# Nanobody variants against a peptidase S26 domain-containing protein

The surface this nanobody covers on its target, a peptidase S26 domain-containing protein from Alphaproteobacteria, is a patch of β-strand bordered by loops. The strands present valine, leucine and tyrosine side chains, while the loops, including the N-terminal stretch, mix hydrophobic and charged groups.

Target sequence: MSDPVVIPLSAVASQTVLVPLSSQSIQLDIAQLATGLFMNITLNGTLVMAGVLCQDRTWIVRKSYFGLPGDLVFVDTMGTDDPDYSGLGKRYLLYYQEGQNV

Starting nanobody: DVQLVESGGGLVQAGGSLRLSCAASGFTFKYLVMYWGRQAPGKGREWVSGINYNGGLTYYADSVKGRFTISRDNAKNTLYLQMNNLKPEDTALYYCARQATVTSYDYYWGQGTQVTVSS

The two are predicted to dock like this:
């Protein structure tokens, strides 16, 4: 399994991140709602996942059949809390792990 | 393979200072959160300090706040702990650490470097 890659995020309530992962064009829409932090994933211009609740150390995609040969995960670097917008990019890091889900 | 090699420990008088280093290899150091821990004789291992992948967030145990400073040099794959105003209760074997995987609560630990603070 290759080394994980951190995806830099800003500590804001809503953001769109465009990032190449495993030679794929990935758009992440990340928004803080009252019930949690949520993510949409657009792969090569096609929305493939919407409204995914982001939880600590919980893989987001979980399936390789969307064409992404890896997965995304948030990690609370100071505990076991689910991520919230105020800690993005600092306390709560988003990682991509190529080879996860294969 | 993951290797973490600590250095810079020694015997120091109370009130003195030491700077610990941890040389990392076998992984992409610049993407990972790094930690210092310590184990005093007859006690369990405790967390001392942590630093996020780019240095933008640091964490300290209450017992060391204001006296210890964690830092990293991602170009040299090296983690540091500057320890000032050392006290006898700081006597311990000091370890650097990273998580075994990004989702794991298991850690790769170095072999440690001994810090002994005499009164």
């Amino acid at each position: 399994m290759s080394d994980p890659v951190v995806i830099p995020l800003s500590a804001v309530a809503s953001q769109t991140v465009l990032v190449p992962l495993s030679s794929q064009s990935i758009q992440l829409d990340i928004a803080q709602l009252a019930t949690g932090l949520f993510m949409n994933i657009t792969l090569n211009g096609t929305l493939v996942m919407a409204g995914v609740l982001c939880q600590d150390r919980t893989w987001i995609v979980r399936k390789s059949y969307f064409g992404l040969p890896g997965d995304l995960v948030f990690v609370d670097t100071m505990g076991t809390d689910d991520p919230d917008y105020s800690g993005l990019g600092k306390r709560y890091l988003l990682y991509y792990q190529e080879g996860q889900n294969v | 393979d993951v290797q973490l090699v600590e250095s810079g420990g020694g015997l120091v008088q109370a009130g003195g200072s030491l700077r610990l280093s941890c040389a990392a290899s076998g992984f992409t150091f610049k993407y990972l959160v790094m930690y210092w821990g310590r184990q005093a004789p007859g006690k369990g291992r405790e967390w001392v300090s942590g630093i996020n992948y780019n240095g933008g967030l640091t964490y300290y145990a209450d017992s060391v706040k204001g006296r210890f400073t964690i830092s990293r040099d991602n170009a040299k794959n090296t983690l540091y702990l500057q320890m000032n105003n050392l006290k006898p209760e700081d006597t311990a074997l000091y370890y650097c650490a990273r998580q075994a995987t990004v989702t794991s609560y298991d850690y790769y630990w170095g072999q440690g470097t001994q810090v002994t603070v005499s009164s």

Every structure and effect on binding described here comes from computation rather than experiment. Numbering is sequential along each chain, with no antibody scheme, and all changes are in the binder.

## Trial 1: Histidine in place of Gln99

Gln99, in CDR3, only grazes the target's Arg57 and Val75. For this binder, histidine here is predicted to be roughly neutral. It just reaches target Arg57, so one marginal contact seems to replace another. Gln99 stays.

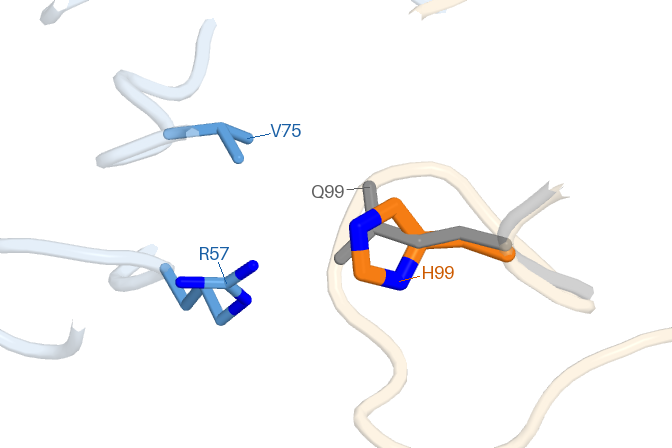
Histidine in place of Gln99, with the old side chain gray, the new one orange, and target Arg57 and Val75 blue. In every panel, a dashed line is a polar contact in that particular model; the discussion ignores those that don't recur across predictions.

## Trial 2: Glutamine in place of Tyr31

Tyr31, in CDR1, lies against target Val5 and Val6, and its backbone hydrogen-bonds to target Tyr95. Consider glutamine here, which improves predicted binding. It keeps the Val5 and Tyr95 contacts and adds a hydrogen bond to the Val6 backbone, although binder Thr103 loses its backbone bond to target Arg57. The amide probably suits the exposed main chain of this loop. Gln31 is carried forward.

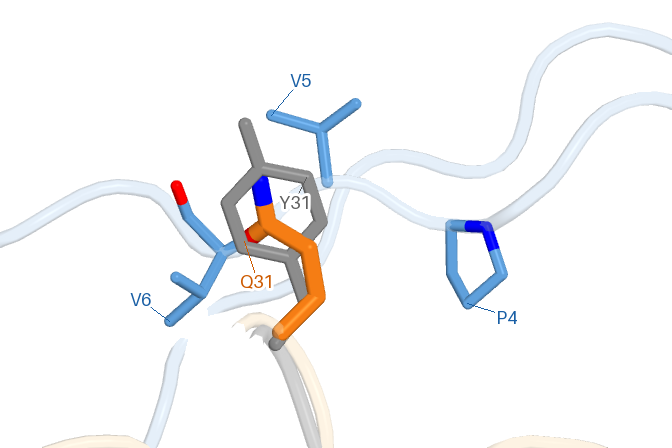
Glutamine in place of Tyr31, with target Pro4, Val5 and Val6.

## Trial 3: Isoleucine in place of Thr103, leucine in place of Tyr105

In CDR3, Thr103 rests on target Arg57, Trp59 and Val73, and Tyr105 leans on the same arginine. With isoleucine and leucine in their places, the model gives impaired binding. Those contacts persist, Ile103 regains the backbone bond to the arginine, and binder Val102 reaches target Trp59, so the contacts do not explain the loss. Neither change is kept.

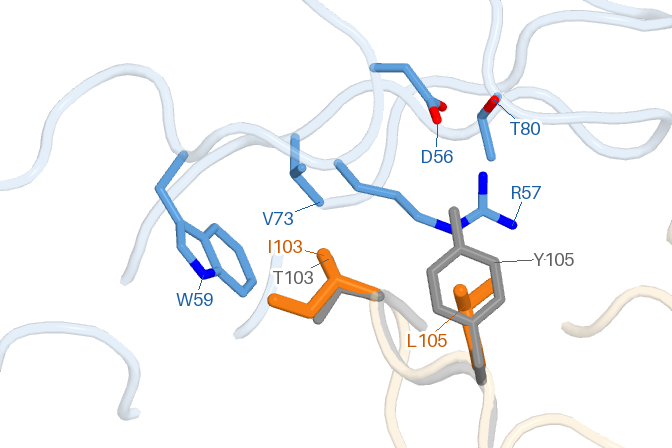
Isoleucine in place of Thr103 and leucine in place of Tyr105, with target Arg57, Trp59, Val73 and Thr80.

## Trial 4: Tryptophan in place of Leu32

Leu32, in CDR1, sits against target Tyr95. The tryptophan variant's predicted binding is stronger than that of the best design so far. The indole settles on target Pro4 instead, and binder Thr103 recovers its backbone bond to target Arg57. Aromatic faces pair well with proline rings, which may account for the gain. Trp32 is carried forward.

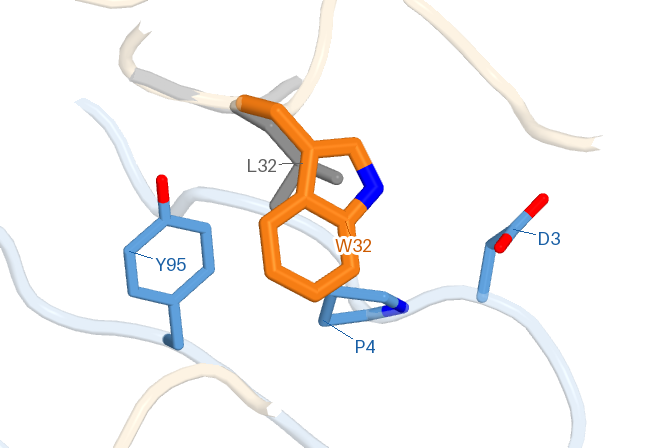
Tryptophan in place of Leu32, with target Asp3, Pro4 and Tyr95.

## Trial 5: Arginine in place of Phe27

Phe27, in CDR1, makes only glancing contact with target Asp3. For this binder, arginine here is predicted to hinder binding severely. It forms a salt bridge with Asp3, but binder Thr28 loses its backbone bond to that aspartate. Phenylalanine at this position often supports CDR1 from within, so the new charge pair may come at the cost of loop shape. Phe27 stays.

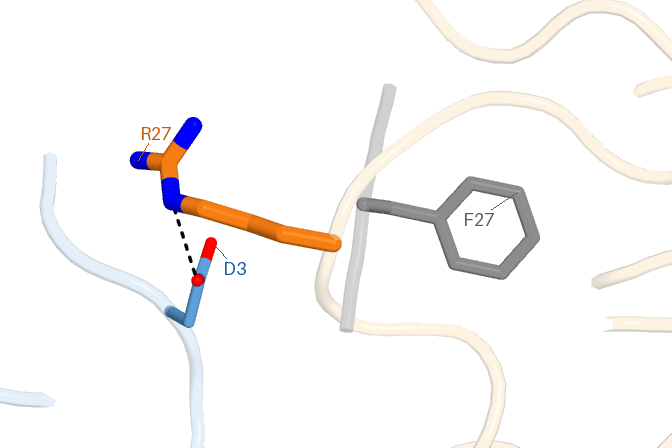
Arginine in place of Phe27, with target Asp3.

## Trial 6: Tryptophan in place of Tyr35

Tyr35, at the end of CDR1, brushes target Thr77. Consider tryptophan here, which leaves computed binding about where it was. The larger ring also only skims Thr77, apparently finding no further surface to cover. Tyr35 is retained.

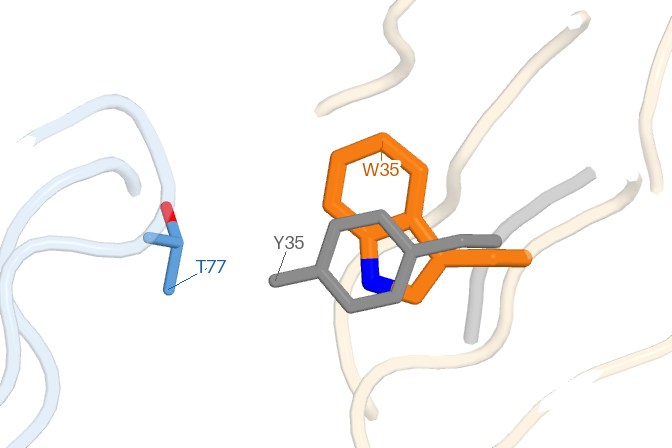
Tryptophan in place of Tyr35, with target Thr77.

## Trial 7: Leucine in place of both Trp32 and Tyr59

Trp32 covers target Pro4, while Tyr59, in CDR2, lies on target Met78. The prediction for leucine at both positions is greatly impaired binding. Leu32 returns to target Tyr95, and Leu59 still meets the methionine. Given trial 4, uncovering the proline probably contributes, though this pair cannot apportion the loss. Both changes are dropped.

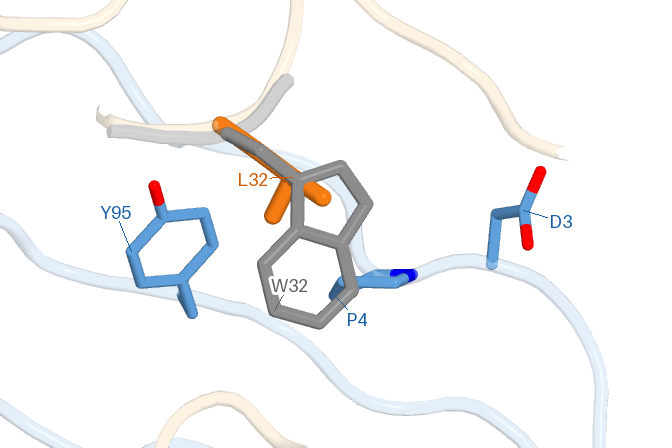
Leucine in place of Trp32, with target Asp3, Pro4 and Tyr95.

## Trial 8: Valine in place of Tyr59

Here Tyr59, the partner of target Met78, changes alone. The valine variant's modelled binding is on par with that of the best design so far. Valine also touches Met78, suggesting that a modest hydrophobic group suffices and that the previous loss owed more to position 32. Tyr59 stays.

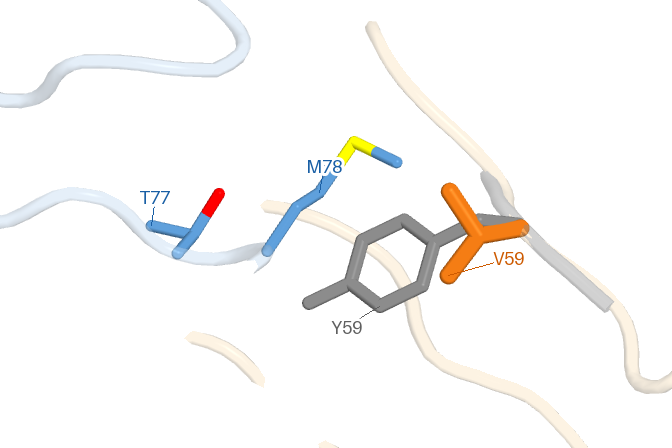
Valine in place of Tyr59, with target Thr77 and Met78.

## Trial 9: Asparagine in place of Thr28

Thr28, in CDR1, sits against target Asp3 and hydrogen-bonds to it through both backbone and side chain. For this binder, asparagine is expected to make little difference. The side-chain bond disappears while the packing and backbone bond remain, so the hydroxyl seems dispensable. Thr28 is retained.

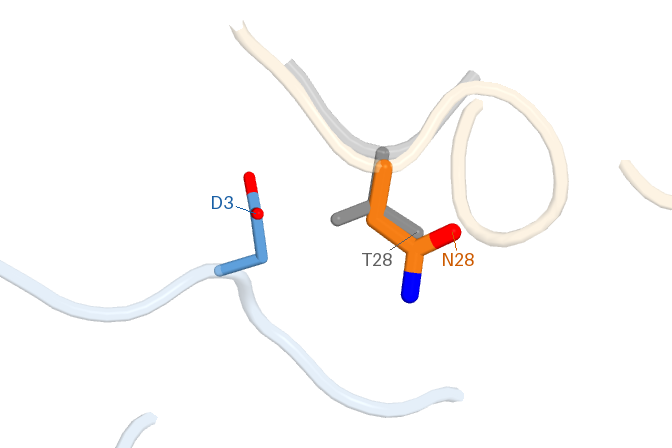
Asparagine in place of Thr28, with target Asp3.

## Trial 10: Tyrosine in place of Gln31, proline in place of Gln99

Gln31 touches target Val5 and bonds to the target's Val6 backbone and Tyr95, while Gln99 scarcely reaches target Arg57. Consider tyrosine and proline together, which leave predicted binding about the same. Tyr31 trades the Val6 bond for packing, Pro99 has no lasting target contact, and binder Val102 gains target Trp59. Proline may offset the loss of Gln31, or that glutamine may matter less beside Trp32. Neither change is kept.

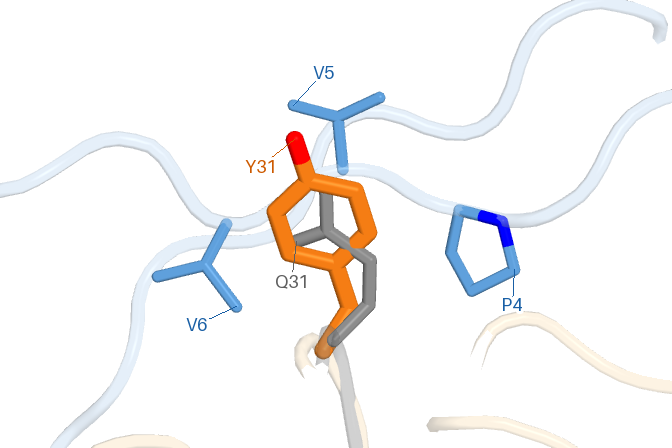
Tyrosine in place of Gln31, with target Pro4, Val5 and Val6.

## Trial 11: Tyrosine in place of Gly56

Gly56, in CDR2, lies just within reach of target Lys90. For tyrosine here, the model gives impaired binding. The ring finds no consistent partner on the target. Glycine permits backbone angles that other residues resist, so the change may strain the turn. Gly56 stays.

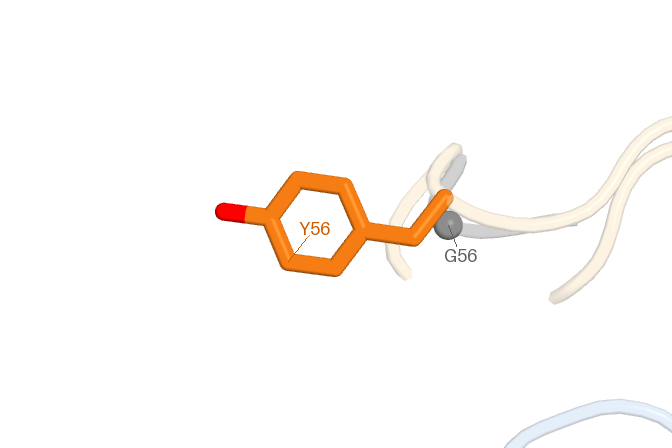
Tyrosine in place of Gly56, with no target residue near enough to draw.

## Trial 12: Valine in place of Trp32, leucine in place of Tyr53

Trp32 rests on target Pro4, and Tyr53, in CDR2, spans target Val6 and Leu93. With valine and leucine there, predicted binding is far weaker than that of the best design so far. The binder cannot be placed reliably, leaving no new contacts to interpret. Removing two aromatic rings plausibly costs too much hydrophobic coverage, but their shares are unknown. Both changes are dropped.

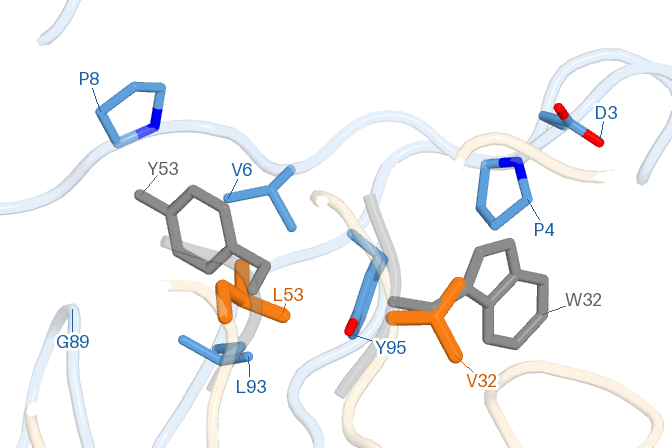
Valine in place of Trp32 and leucine in place of Tyr53, with target Pro4, Val6, Leu93 and Tyr95.

## Trial 13: Asparagine in place of Trp32, phenylalanine in place of Tyr35

Trp32 covers target Pro4, while Tyr35 lightly touches target Thr77. For this binder, asparagine and phenylalanine together are predicted to hinder binding greatly. No trustworthy arrangement of the complex emerges. A small amide is probably a poor substitute for indole against proline, although the lost tyrosine hydroxyl could also matter. Neither change is kept.

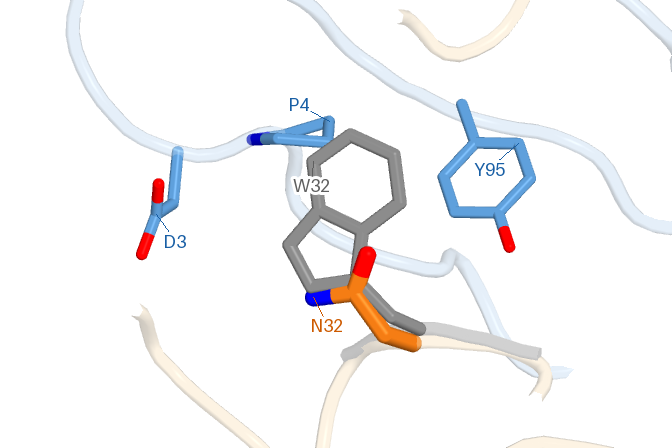
Asparagine in place of Trp32, with target Asp3, Pro4 and Tyr95.

## Trial 14: Isoleucine in place of Asn52, alanine in place of Leu57

In CDR2, Asn52 skims target Gly89 and Lys90, and Leu57 lies along target Lys90 and Arg91. Consider isoleucine and alanine here, which together improve computed binding. Ile52 nestles against target Lys90 and Leu93, while Ala57 keeps only the lysine contact. Isoleucine plausibly suits the leucine and the lysine's aliphatic stem, and alanine may make room, but neither is tested alone. Both are carried forward.

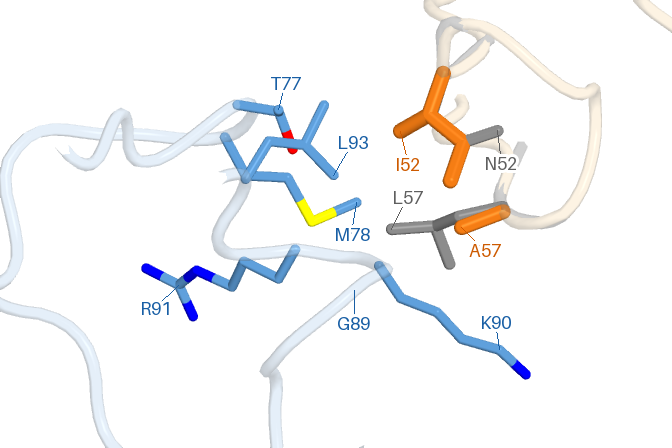
Isoleucine in place of Asn52 and alanine in place of Leu57, with target Gly89, Lys90, Arg91 and Leu93.

## Trial 15: Isoleucine in place of Val102

Val102, in CDR3, contacts target Pro4 and Tyr95. The prediction for isoleucine is essentially unaltered binding. It keeps both partners and also reaches target Trp59 and Val73, but the extra contact appears to add little. Val102 stays.

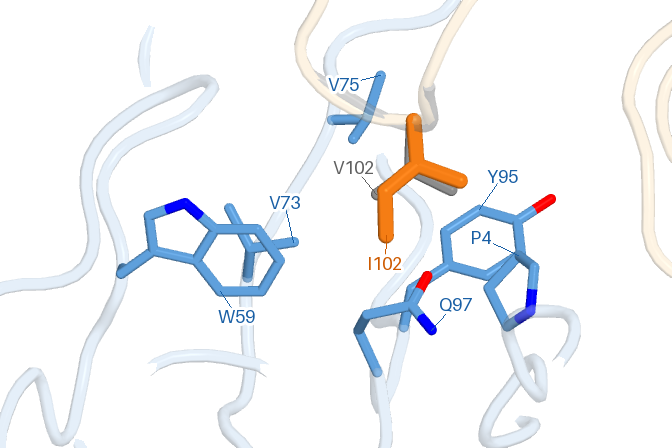
Isoleucine in place of Val102, with target Pro4, Trp59, Val73 and Tyr95.

## Trial 16: Arginine in place of Tyr35, serine in place of Val102

Tyr35 now hydrogen-bonds to the backbone of target Thr77, and Val102 sits against target Pro4 and Tyr95. With arginine and serine there, modelled binding is far weaker than that of the best design so far. Both keep their predecessors' partners, and binder Trp32 gains a bond to target Asp3, so contacts alone do not explain it. Burying a charge or setting a hydroxyl against hydrophobic surface could be costly. Both changes are dropped.

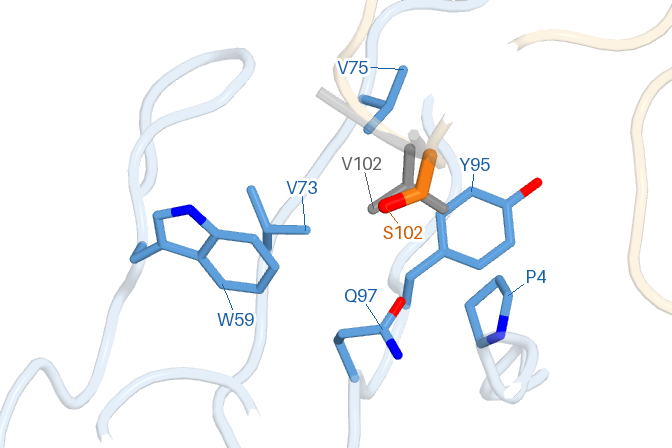
Serine in place of Val102, with target Pro4, Trp59, Val73 and Tyr95.

## The design with Gln31, Trp32, Ile52 and Ala57

The best design overall comes from trial 14. Its predicted binding is far better than the starting nanobody's, and its interface is modelled with confidence.

Final sequence: DVQLVESGGGLVQAGGSLRLSCAASGFTFKQWVMYWGRQAPGKGREWVSGIIYNGGATYYADSVKGRFTISRDNAKNTLYLQMNNLKPEDTALYYCARQATVTSYDYYWGQGTQVTVSS

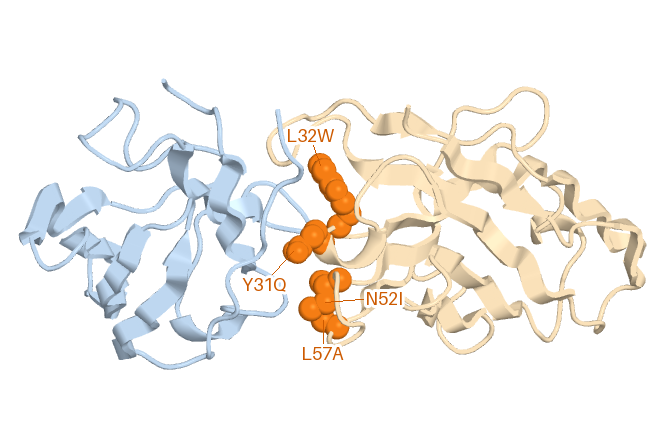
The final complex, with the target pale blue, the binder pale orange and side chains that differ from the start as orange spheres.

## What this target wants from a binder

Along the target's N-terminal stretch, the predictions favor tryptophan at binder position 32 over the target's proline; every variant that removes it fares far worse, though each carries a second change. They also favor a backbone bond from position 28 to target Asp3 and, less firmly, glutamine at 31 to bond with the target's main chain.

In CDR2, they favor isoleucine at 52 paired with alanine at 57 against target Lys90, with binder Tyr53 bridging target Val6 and Leu93. Binder position 59 accepts tyrosine or valine, and 35 tyrosine or tryptophan. In CDR3, valine or isoleucine suits 102, while Thr103 and Tyr105 cover target Arg57.

The predictions argue against arginine at 27, tyrosine at 56, isoleucine at 103 paired with leucine at 105, and arginine at 35 paired with serine at 102. They give no reason to chase an extra salt bridge or hydrogen bond at the likely expense of loop shape or hydrophobic fit.